Target, a bacterial HxlR family transcriptional regulator: MSTPEQSTTIPYQERTLQSTTSPNTILDHLEHESTIGTTPTTACPIEHTMDIIGGKWTFLILRELFYGTKRFGELERSLHGISPRTLSLRLKELEQRHIIQRTVFSEIPPHVEYSLTEMGLTLRPIFDAMKDWGTTWNVMGATHE

Starting antibody Fv: VH: DVQLQESGPSLVKPSQTLSLTCSVTGDSITYKVLSWIRKFPGNRLEYMGFVYDENNKNYNPSLKSRISITRDTSKNQYYLDLNSVTTEDTATYYCANRGLAYWGQGTLVTVSA VL: DIVLTQSPATLSVTPGNSVSLSCRASQSVSNALHWYQQKSHESPRLLIKYATTLESGIPSRFSGSGSGTDFTLSINSVETEDFGMYFCQQSSSRPRTFGGGTKLEIK

Co-folded model of the target and the binder:
């Protein structure tokens, strides 16, 4: 993976399937395959999805982009604690996987915007489901008084 | 199965607004992306734009302020409005979803005095 | 806008022979290049997505190759049902653009 330390005046900025499957059906499928559970030789759609959207920063970047087009600085400010290098790497990965669109405007100075592609936009139900689950079970967090 | 069907007038006069509807059956449009594409005489295809929701849509710059793509989730329909048409807008208009894997049958719109 | 140039404009072939159709992009589109077939009086049909991935339900005699700027659609042993127009389309940069098409016709 190329990770340019890059572009000092313009940050590196490069730069869907709607299916609802019940959790029980997914678990039954995995159990019935009789694979060793971690064998990559059989395509698992959930594992493929996690290879794309897995990770704290990747998930948070995508969540911000559901609100619309963002510049690098806007993402950096919204994602407290992310380094510019990490943000740049994650954006590059998402672009390479066709989840986000990087648009360069040839102005002076040039500016770059990031938005979700058509494929990326259709991830919304997954994010909504994770939000609903997290809200419902946030009671566990009460033990952190 | 999901089906897409374009509808609207087949003849529009220059300077008027071309208005088309894409009706979707067999699935909800709430979490879907819908694109409009047109095919000119002579087999040239042009991507017009897409809509997901109010905050997530994109239009071909060549159509700029003339185009509007909207939706009504309660009717499960999408709408294309193209203002100030000329004879150069004569084309077959398609709606398509799933990354342009599913297309409607298309509707020919002729712009003529 | 990214211009996609397809060649040849017309390709005449006897059924049973194999053919290759070219699509060249004016700048790199990585692998975000897709192939469509359109027969007379029908809507476009997606054949190949992301340069090489065969769409479900498409016969295996169709295949795609290439990356960057040069792409090829191959049809091994052309059948009579394959005659029609073929378009490439890129989704790397907005707006999405289509090539001018190649007409595949019986020799």
């Amino acid at each position: 993976m190329s990770t340019p330390e890059q572009s000092t005046t313009i940050p590196y900025q490069e730069r869907t399937l709607q299916s609802t499957t019940s959790p029980n059906t997914i678990l039954d499928h995995l159990e019935h395959e009789s694979t060793i559970g971690t064998t990559p030789t059989t395509a698992c759609p959930i594992e493929h999805t996690m290879d794309i959207i897995g990770g704290k920063w990747t998930f948070l970047i995508l969540r911000e982009l559901f609100y619309g087009t963002k510049r690098f600085g806007e993402l950096e400010r919204s994602l407290h604690g992310i380094s510019p290098r990490t943000l740049s790497l994650r954006l590059k990965e998402l672009e390479q996987r066709h989840i986000i669109q990087r648009t360069v405007f040839s102005e002076i100075p040039p500016h770059v915007e990031y938005s979700l592609t058509e494929m990326g936009l259709t991830l919304r139900p997954i994010f909504d489901a994770m939000k609903d689950w997290g809200t419902t079970w946030n009671v566990m967090g009460a033990t952190h008084e | 199965d999901v089906q897409l069907q374009e509808s609207g007038p087949s003849l529009v006069k220059p300077s008027q607004t071309l208005s088309l509807t894409c009706s979707v059956t067999g699935d909800s449009i709430t979490y879907k992306v819908l694109s409009w594409i047109r095919k000119f005489p002579g087999n040239r295809l042009e991507y017009m734009g897409f809509v997901y929701d109010e905050n997530n849509k994109n239009y071909n710059p060549s159509l700029k302020s003339r185009i509007s793509i909207t939706r009504d989730t309660s009717k499960n329909q999408y709408y294309l409005d193209l203002n100030s048409v000329t004879t150069e807008d004569t084309a077959t208009y398609y709606c398509a979803n799933r990354g342009l894997a599913y297309w409607g049958q298309g509707t020919l719109v002729t712009v003529s005095a | 806008d990214i211009v996609l140039t397809q060649s040849p404009a017309t390709l005449s072939v006897t059924p049973g022979n194999s053919v290759s159709l070219s699509c060249r992009a004016s700048q790199s589109v990585s692998n975000a290049l897709h192939w469509y077939q359109q027969k007379s009086h029908e809507s476009p049909r997606l054949l190949i997505k992301y340069a090489t991935t065969l769409e479900s339900g498409i016969p295996s005699r169709f295949s795609g190759s290439g990356s960057g700027t040069d792409f090829t659609l191959s049809i091994n042993s052309v059948e009579t049902e394959d005659f029609g127009m073929y378009f490439c389309q890129q989704s790397s940069s907005r707006p999405r653009t289509f090539g001018g098409g190649t007409k595949l016709e019986i020799k």

The site was mostly helical, taking in L65 to Y67 and much of E118 to D128, with strand residues Q101, S115 and L116 and loop residues G68, H98 and T117. Target residues carry no prefix here; H: and L: mark the antibody's heavy and light chains, each numbered sequentially. All structures were modelled, and all effects on binding were computed from those models rather than measured.

Initially, H:V33 and H:F50 lay against E118 and L121, while H:Y52 and H:N56 also touched L121. E118 formed a salt bridge with L:R96 and a hydrogen bond with H:Y47. Further hydrogen bonds joined H:Y31 to D128, H:N56 to the F66 backbone, L:N31 to H98, the L:S92 backbone to Q101, and L:R94 to S115 and the L116 backbone.

Step 1 combined F to Y at position H:50, Y to M at L:50 and S to Y at L:93, and was predicted to bind worse. H:F50 had rested on E118 and L121, L:Y50 had covered H98 and M119, and L:S93 had grazed Q101. The variant could not be placed reliably, so no single mutation could be blamed. The starting design remained the parent sequence.

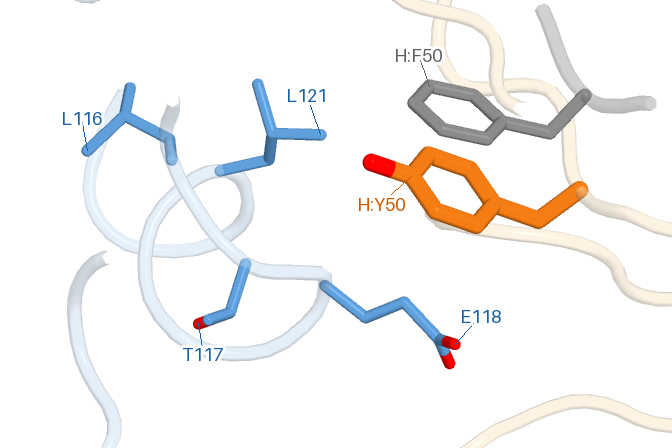
F to Y at H:50 near L116, T117, E118 and L121, with the old side chain gray, the new one orange and target residues blue. These views use one predicted model apiece and draw its polar contacts as dashes; some don't hold up in repeat predictions, and the text doesn't count them.

Step 2, F to T at position H:50 alone, was strongly disfavored by the calculation. No dependable binding pose emerged. A small, polar threonine probably could not replace the ring's broad contact with L121 and the carbon stem of E118.

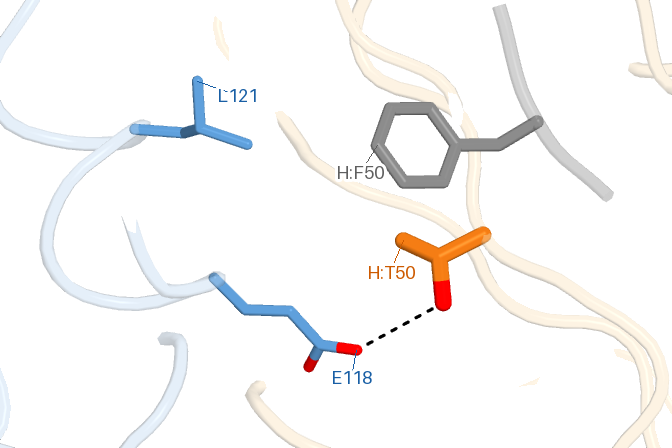
F to T at H:50, with E118 and L121.

Step 3 made F to D at position H:50, Y to S at L:50 and R to H at L:96; the predicted effect was strongly negative. The new contacts were uncertain. Plausibly, placing an acid beside E118 while removing its arginine partner was costly, although two aromatic contacts were also given up.

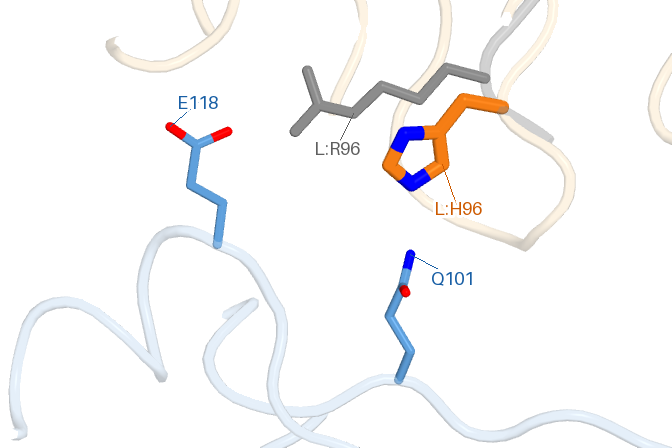
R to H at L:96, with Q101 and E118.

Step 4, Y to F at position H:52, was predicted to be beneficial. The tyrosine had contacted L121, whereas phenylalanine reached both L121 and R124. The pose shifted, and H:D53 gained a salt bridge to R124. Losing the hydroxyl may have let the loop settle more closely against this helix. This variant became the parent sequence.

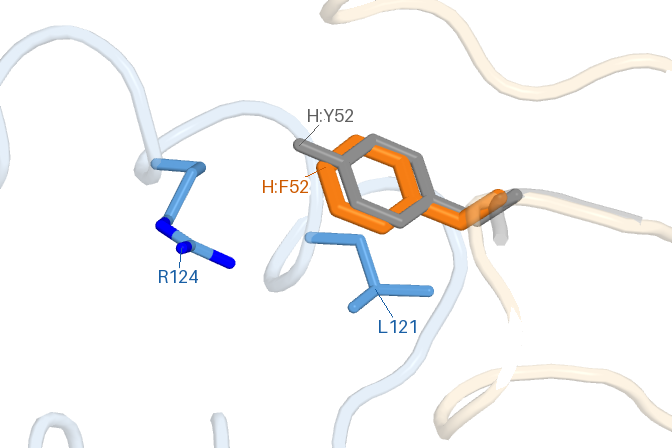
Y to F at H:52, with L121 and R124.

Step 5, N to D at position H:55, was predicted to be neutral. Asparagine had leaned on Y67; the similarly sized aspartate only brushed F66, Y67 and G68. The charge apparently found no useful partner, and the mutation was not kept.

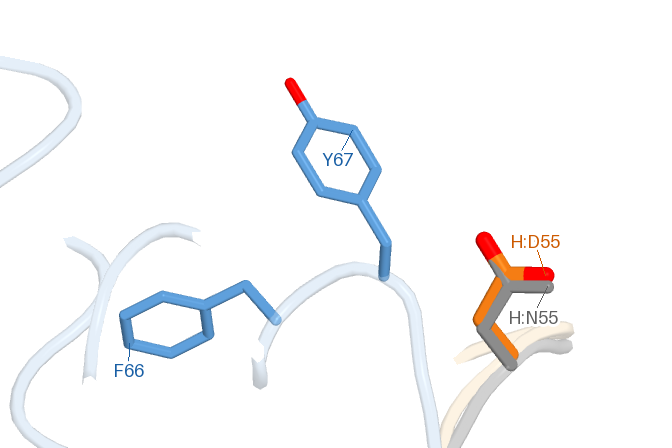
N to D at H:55, with F66 and Y67.

Step 6 introduced Y to V at position H:31, F to P at H:50 and R to Y at L:94, and was predicted to bind far more weakly. H:Y31 had lain across R124, P125 and D128, hydrogen bonding to the last, which valine's side chain cannot do. The H:50 ring and the arginine that bonded to S115 and L116 went too. Without a credible pose, these losses could not be weighed separately.

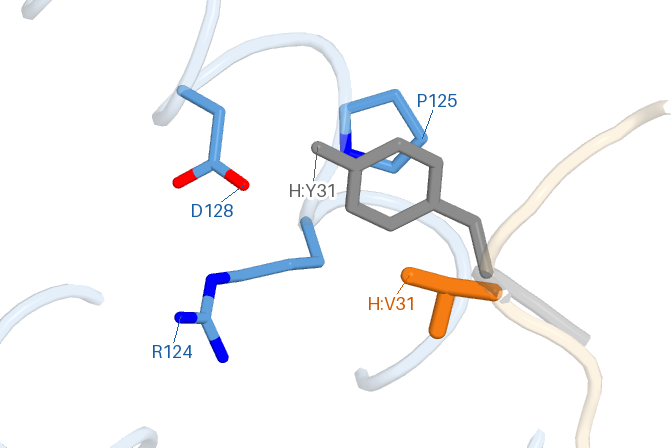
Y to V at H:31, with R124, P125 and D128, the variant overlaid on the parent's pose.

Step 7, F to L at position H:50, was disfavored by the calculation. The antibody shifted, and leucine held no lasting contact where phenylalanine had met E118 and L121. Hydrophobicity alone therefore seemed insufficient; the ring's reach and flat shape probably mattered.

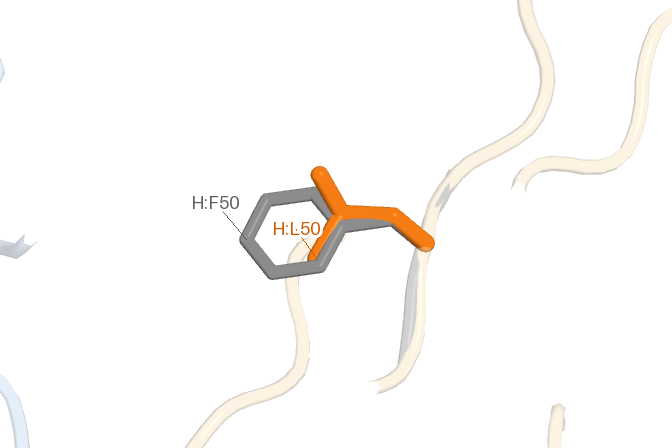
F to L at H:50, with the parent overlaid on the new pose.

Step 8 joined V to I at position H:33, S to Y at L:92 and R to I at L:96, and was predicted to be highly deleterious. H:I33 still met E118 and L121, and L:92 still skimmed Q101. However, L:I96 offered nothing in place of the E118 salt bridge, and in the altered pose L:Y50 lost M119. The missing bridge was a likely cause, though it was not tested alone.

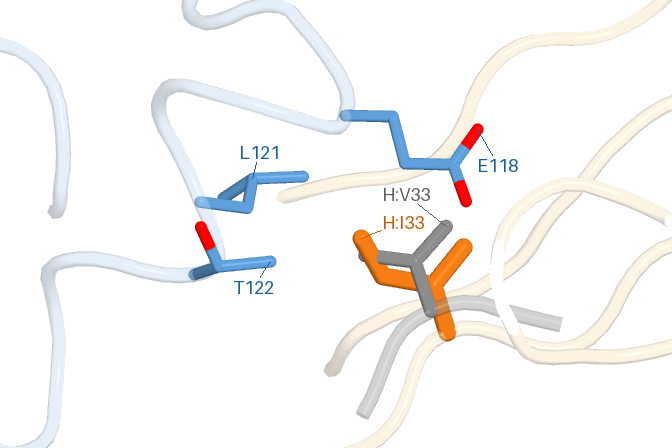
V to I at H:33, with E118, L121 and T122.

Step 9 made F to G at position H:50, G to R at H:99 and S to D at L:92, and the calculation strongly disfavored it. H:G99 had been marginally in contact with E118, as had L:S92 with Q101. An arginine near E118 might look attractive, but no reliable pose supported a new salt bridge, and glycine at H:50 removed the ring's packing entirely.

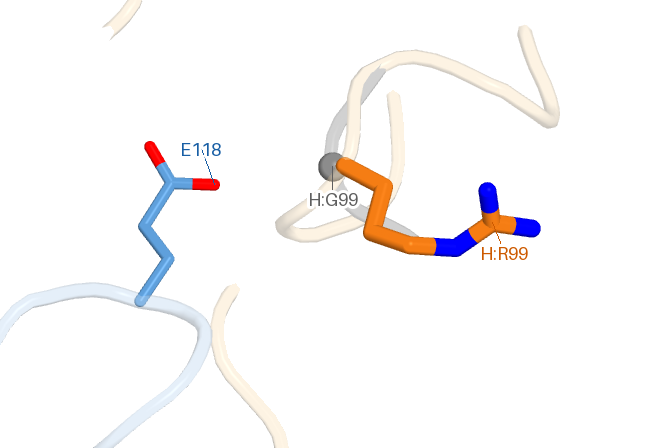
G to R at H:99, with E118, the variant overlaid on the parent's pose.

Step 10, F to W at position H:52, was predicted to bind much worse. Phenylalanine had fitted against L121 and R124, while tryptophan gave no trustworthy arrangement. Together with the preference for phenylalanine over tyrosine, this suggested little room for a larger or more polar ring.

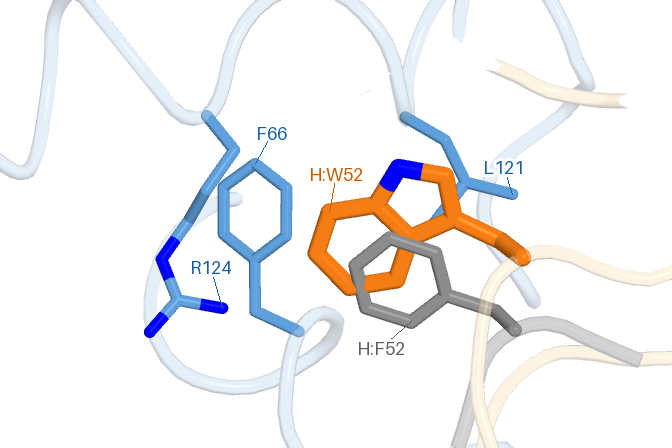
F to W at H:52, with F66, L121 and R124.

Step 11 combined N to S at position H:56, R to Y at L:94 and R to P at L:96, with a large negative predicted effect. The replaced residues had supplied hydrogen bonds to F66, S115 and L116, plus the E118 salt bridge. Disturbing these polar anchors together may explain why the variant had no well-defined placement.

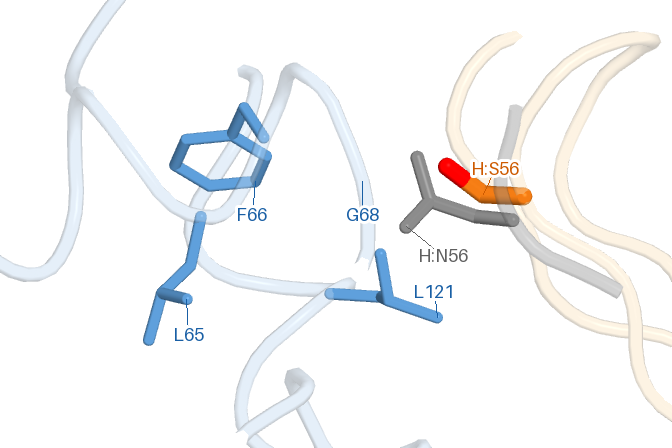
N to S at H:56, with L65, F66, G68 and L121, the variant overlaid on the parent's pose.

Step 12 introduced N to V at position H:55, R to N at H:98 and S to D at L:30, and was predicted to bind more tightly. The pose moved, with valine resting on Y67 as asparagine had. Neither H:98 nor L:30 consistently touched the target before or after. A nonpolar side chain may suit the Y67 ring, but the contacts did not reveal the source of the gain. All three mutations entered the parent sequence.

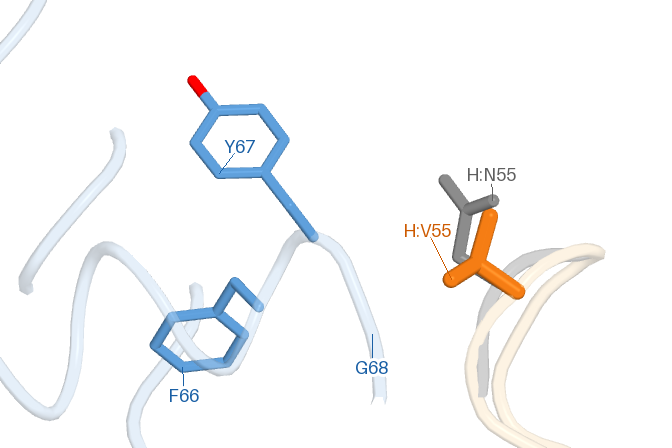
N to V at H:55, with F66, Y67 and G68, the parent overlaid on the new pose.

Step 13 made F to L at position H:50, N to D at L:31 and S to L at L:91, and was predicted to be strongly deleterious. Its binding geometry was unresolved. Leucine at H:50 had already been disfavored alone. Changing L:N31, which had hydrogen bonded to H98, or enlarging L:S91 at the edge of Q101 may have added to the cost.

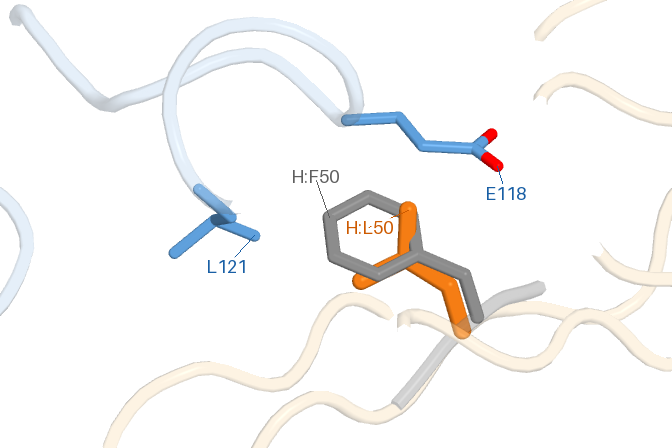
F to L at H:50, with E118 and L121.

Step 14 brought N to K at position L:31, S to N at L:92 and R to E at L:96; the predicted effect was negative. The hydrogen bonds to H98 and Q101 vanished, as did the salt bridge to E118, which a glutamate would be expected to repel. In the shifted pose, H:F50 also lost E118. A new hydrogen bond from the H:G99 backbone to E118 and a contact between L:D30 and H98 evidently did not compensate.

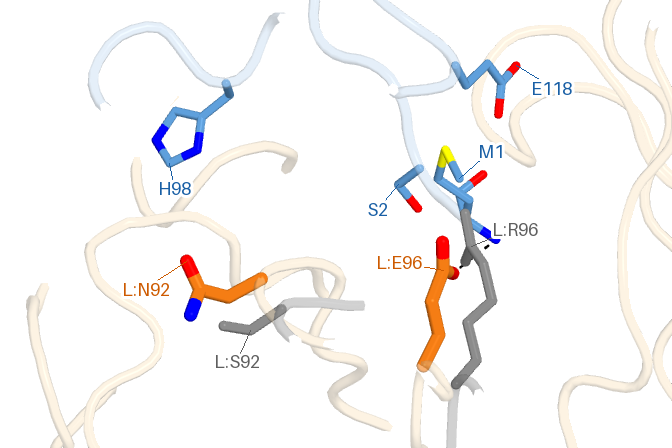
R to E at L:96 and S to N at L:92, with M1, S2, H98 and E118.

Step 15 combined K to G at position H:32, T to S at L:52 and S to N at L:92, and was favored by the calculation. H:32 and L:52 made no stable target contact in either form. L:N92 kept the hydrogen bond to Q101, which used the antibody's backbone and so needed no serine. The pose shifted, but these contacts left the improvement unexplained. All three mutations were kept.

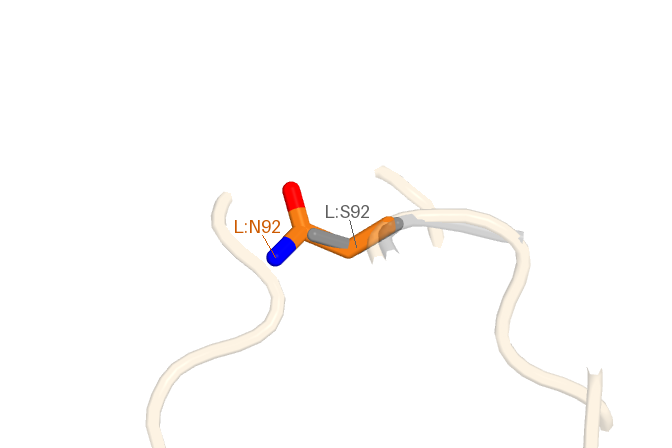
S to N at L:92, with the parent overlaid on the new pose.

The best design thus carried H:G32, H:F52, H:V55, H:N98, L:D30, L:S52 and L:N92. It was predicted to bind far better than the start, with moderate confidence in its modelled interface.

Its sequence: VH: DVQLQESGPSLVKPSQTLSLTCSVTGDSITYGVLSWIRKFPGNRLEYMGFVFDEVNKNYNPSLKSRISITRDTSKNQYYLDLNSVTTEDTATYYCANNGLAYWGQGTLVTVSA VL: DIVLTQSPATLSVTPGNSVSLSCRASQSVDNALHWYQQKSHESPRLLIKYASTLESGIPSRFSGSGSGTDFTLSINSVETEDFGMYFCQQSNSRPRTFGGGTKLEIK

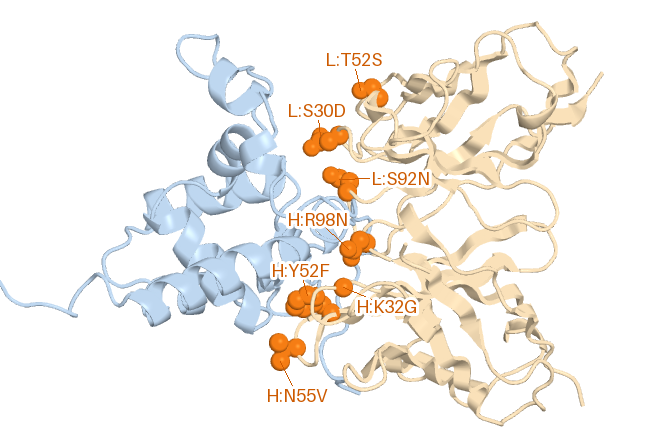
The whole final complex, with the target pale blue, the antibody pale orange and side chains that differ from the start as orange spheres.

Overall, the predictions favored close aromatic packing around L121 combined with a positive partner for E118. The clearest preferences were for phenylalanine at H:50 and H:52, both supported by single mutations. Arginine was retained at L:96: every variant lacking it fared worse, although each carried other changes. Around this core, the favored design used tyrosines at H:31 against R124, P125 and D128 and at L:50 against H98 and M119, small nonpolar valines at H:33 and H:55, and hydrogen bonds from H:N56, L:N31, L:R94 and the L:92 backbone. The calculations argued against smaller or nonaromatic residues at H:50, tryptophan at H:52, and combinations that stripped E118 of its salt bridge or put an acid beside it.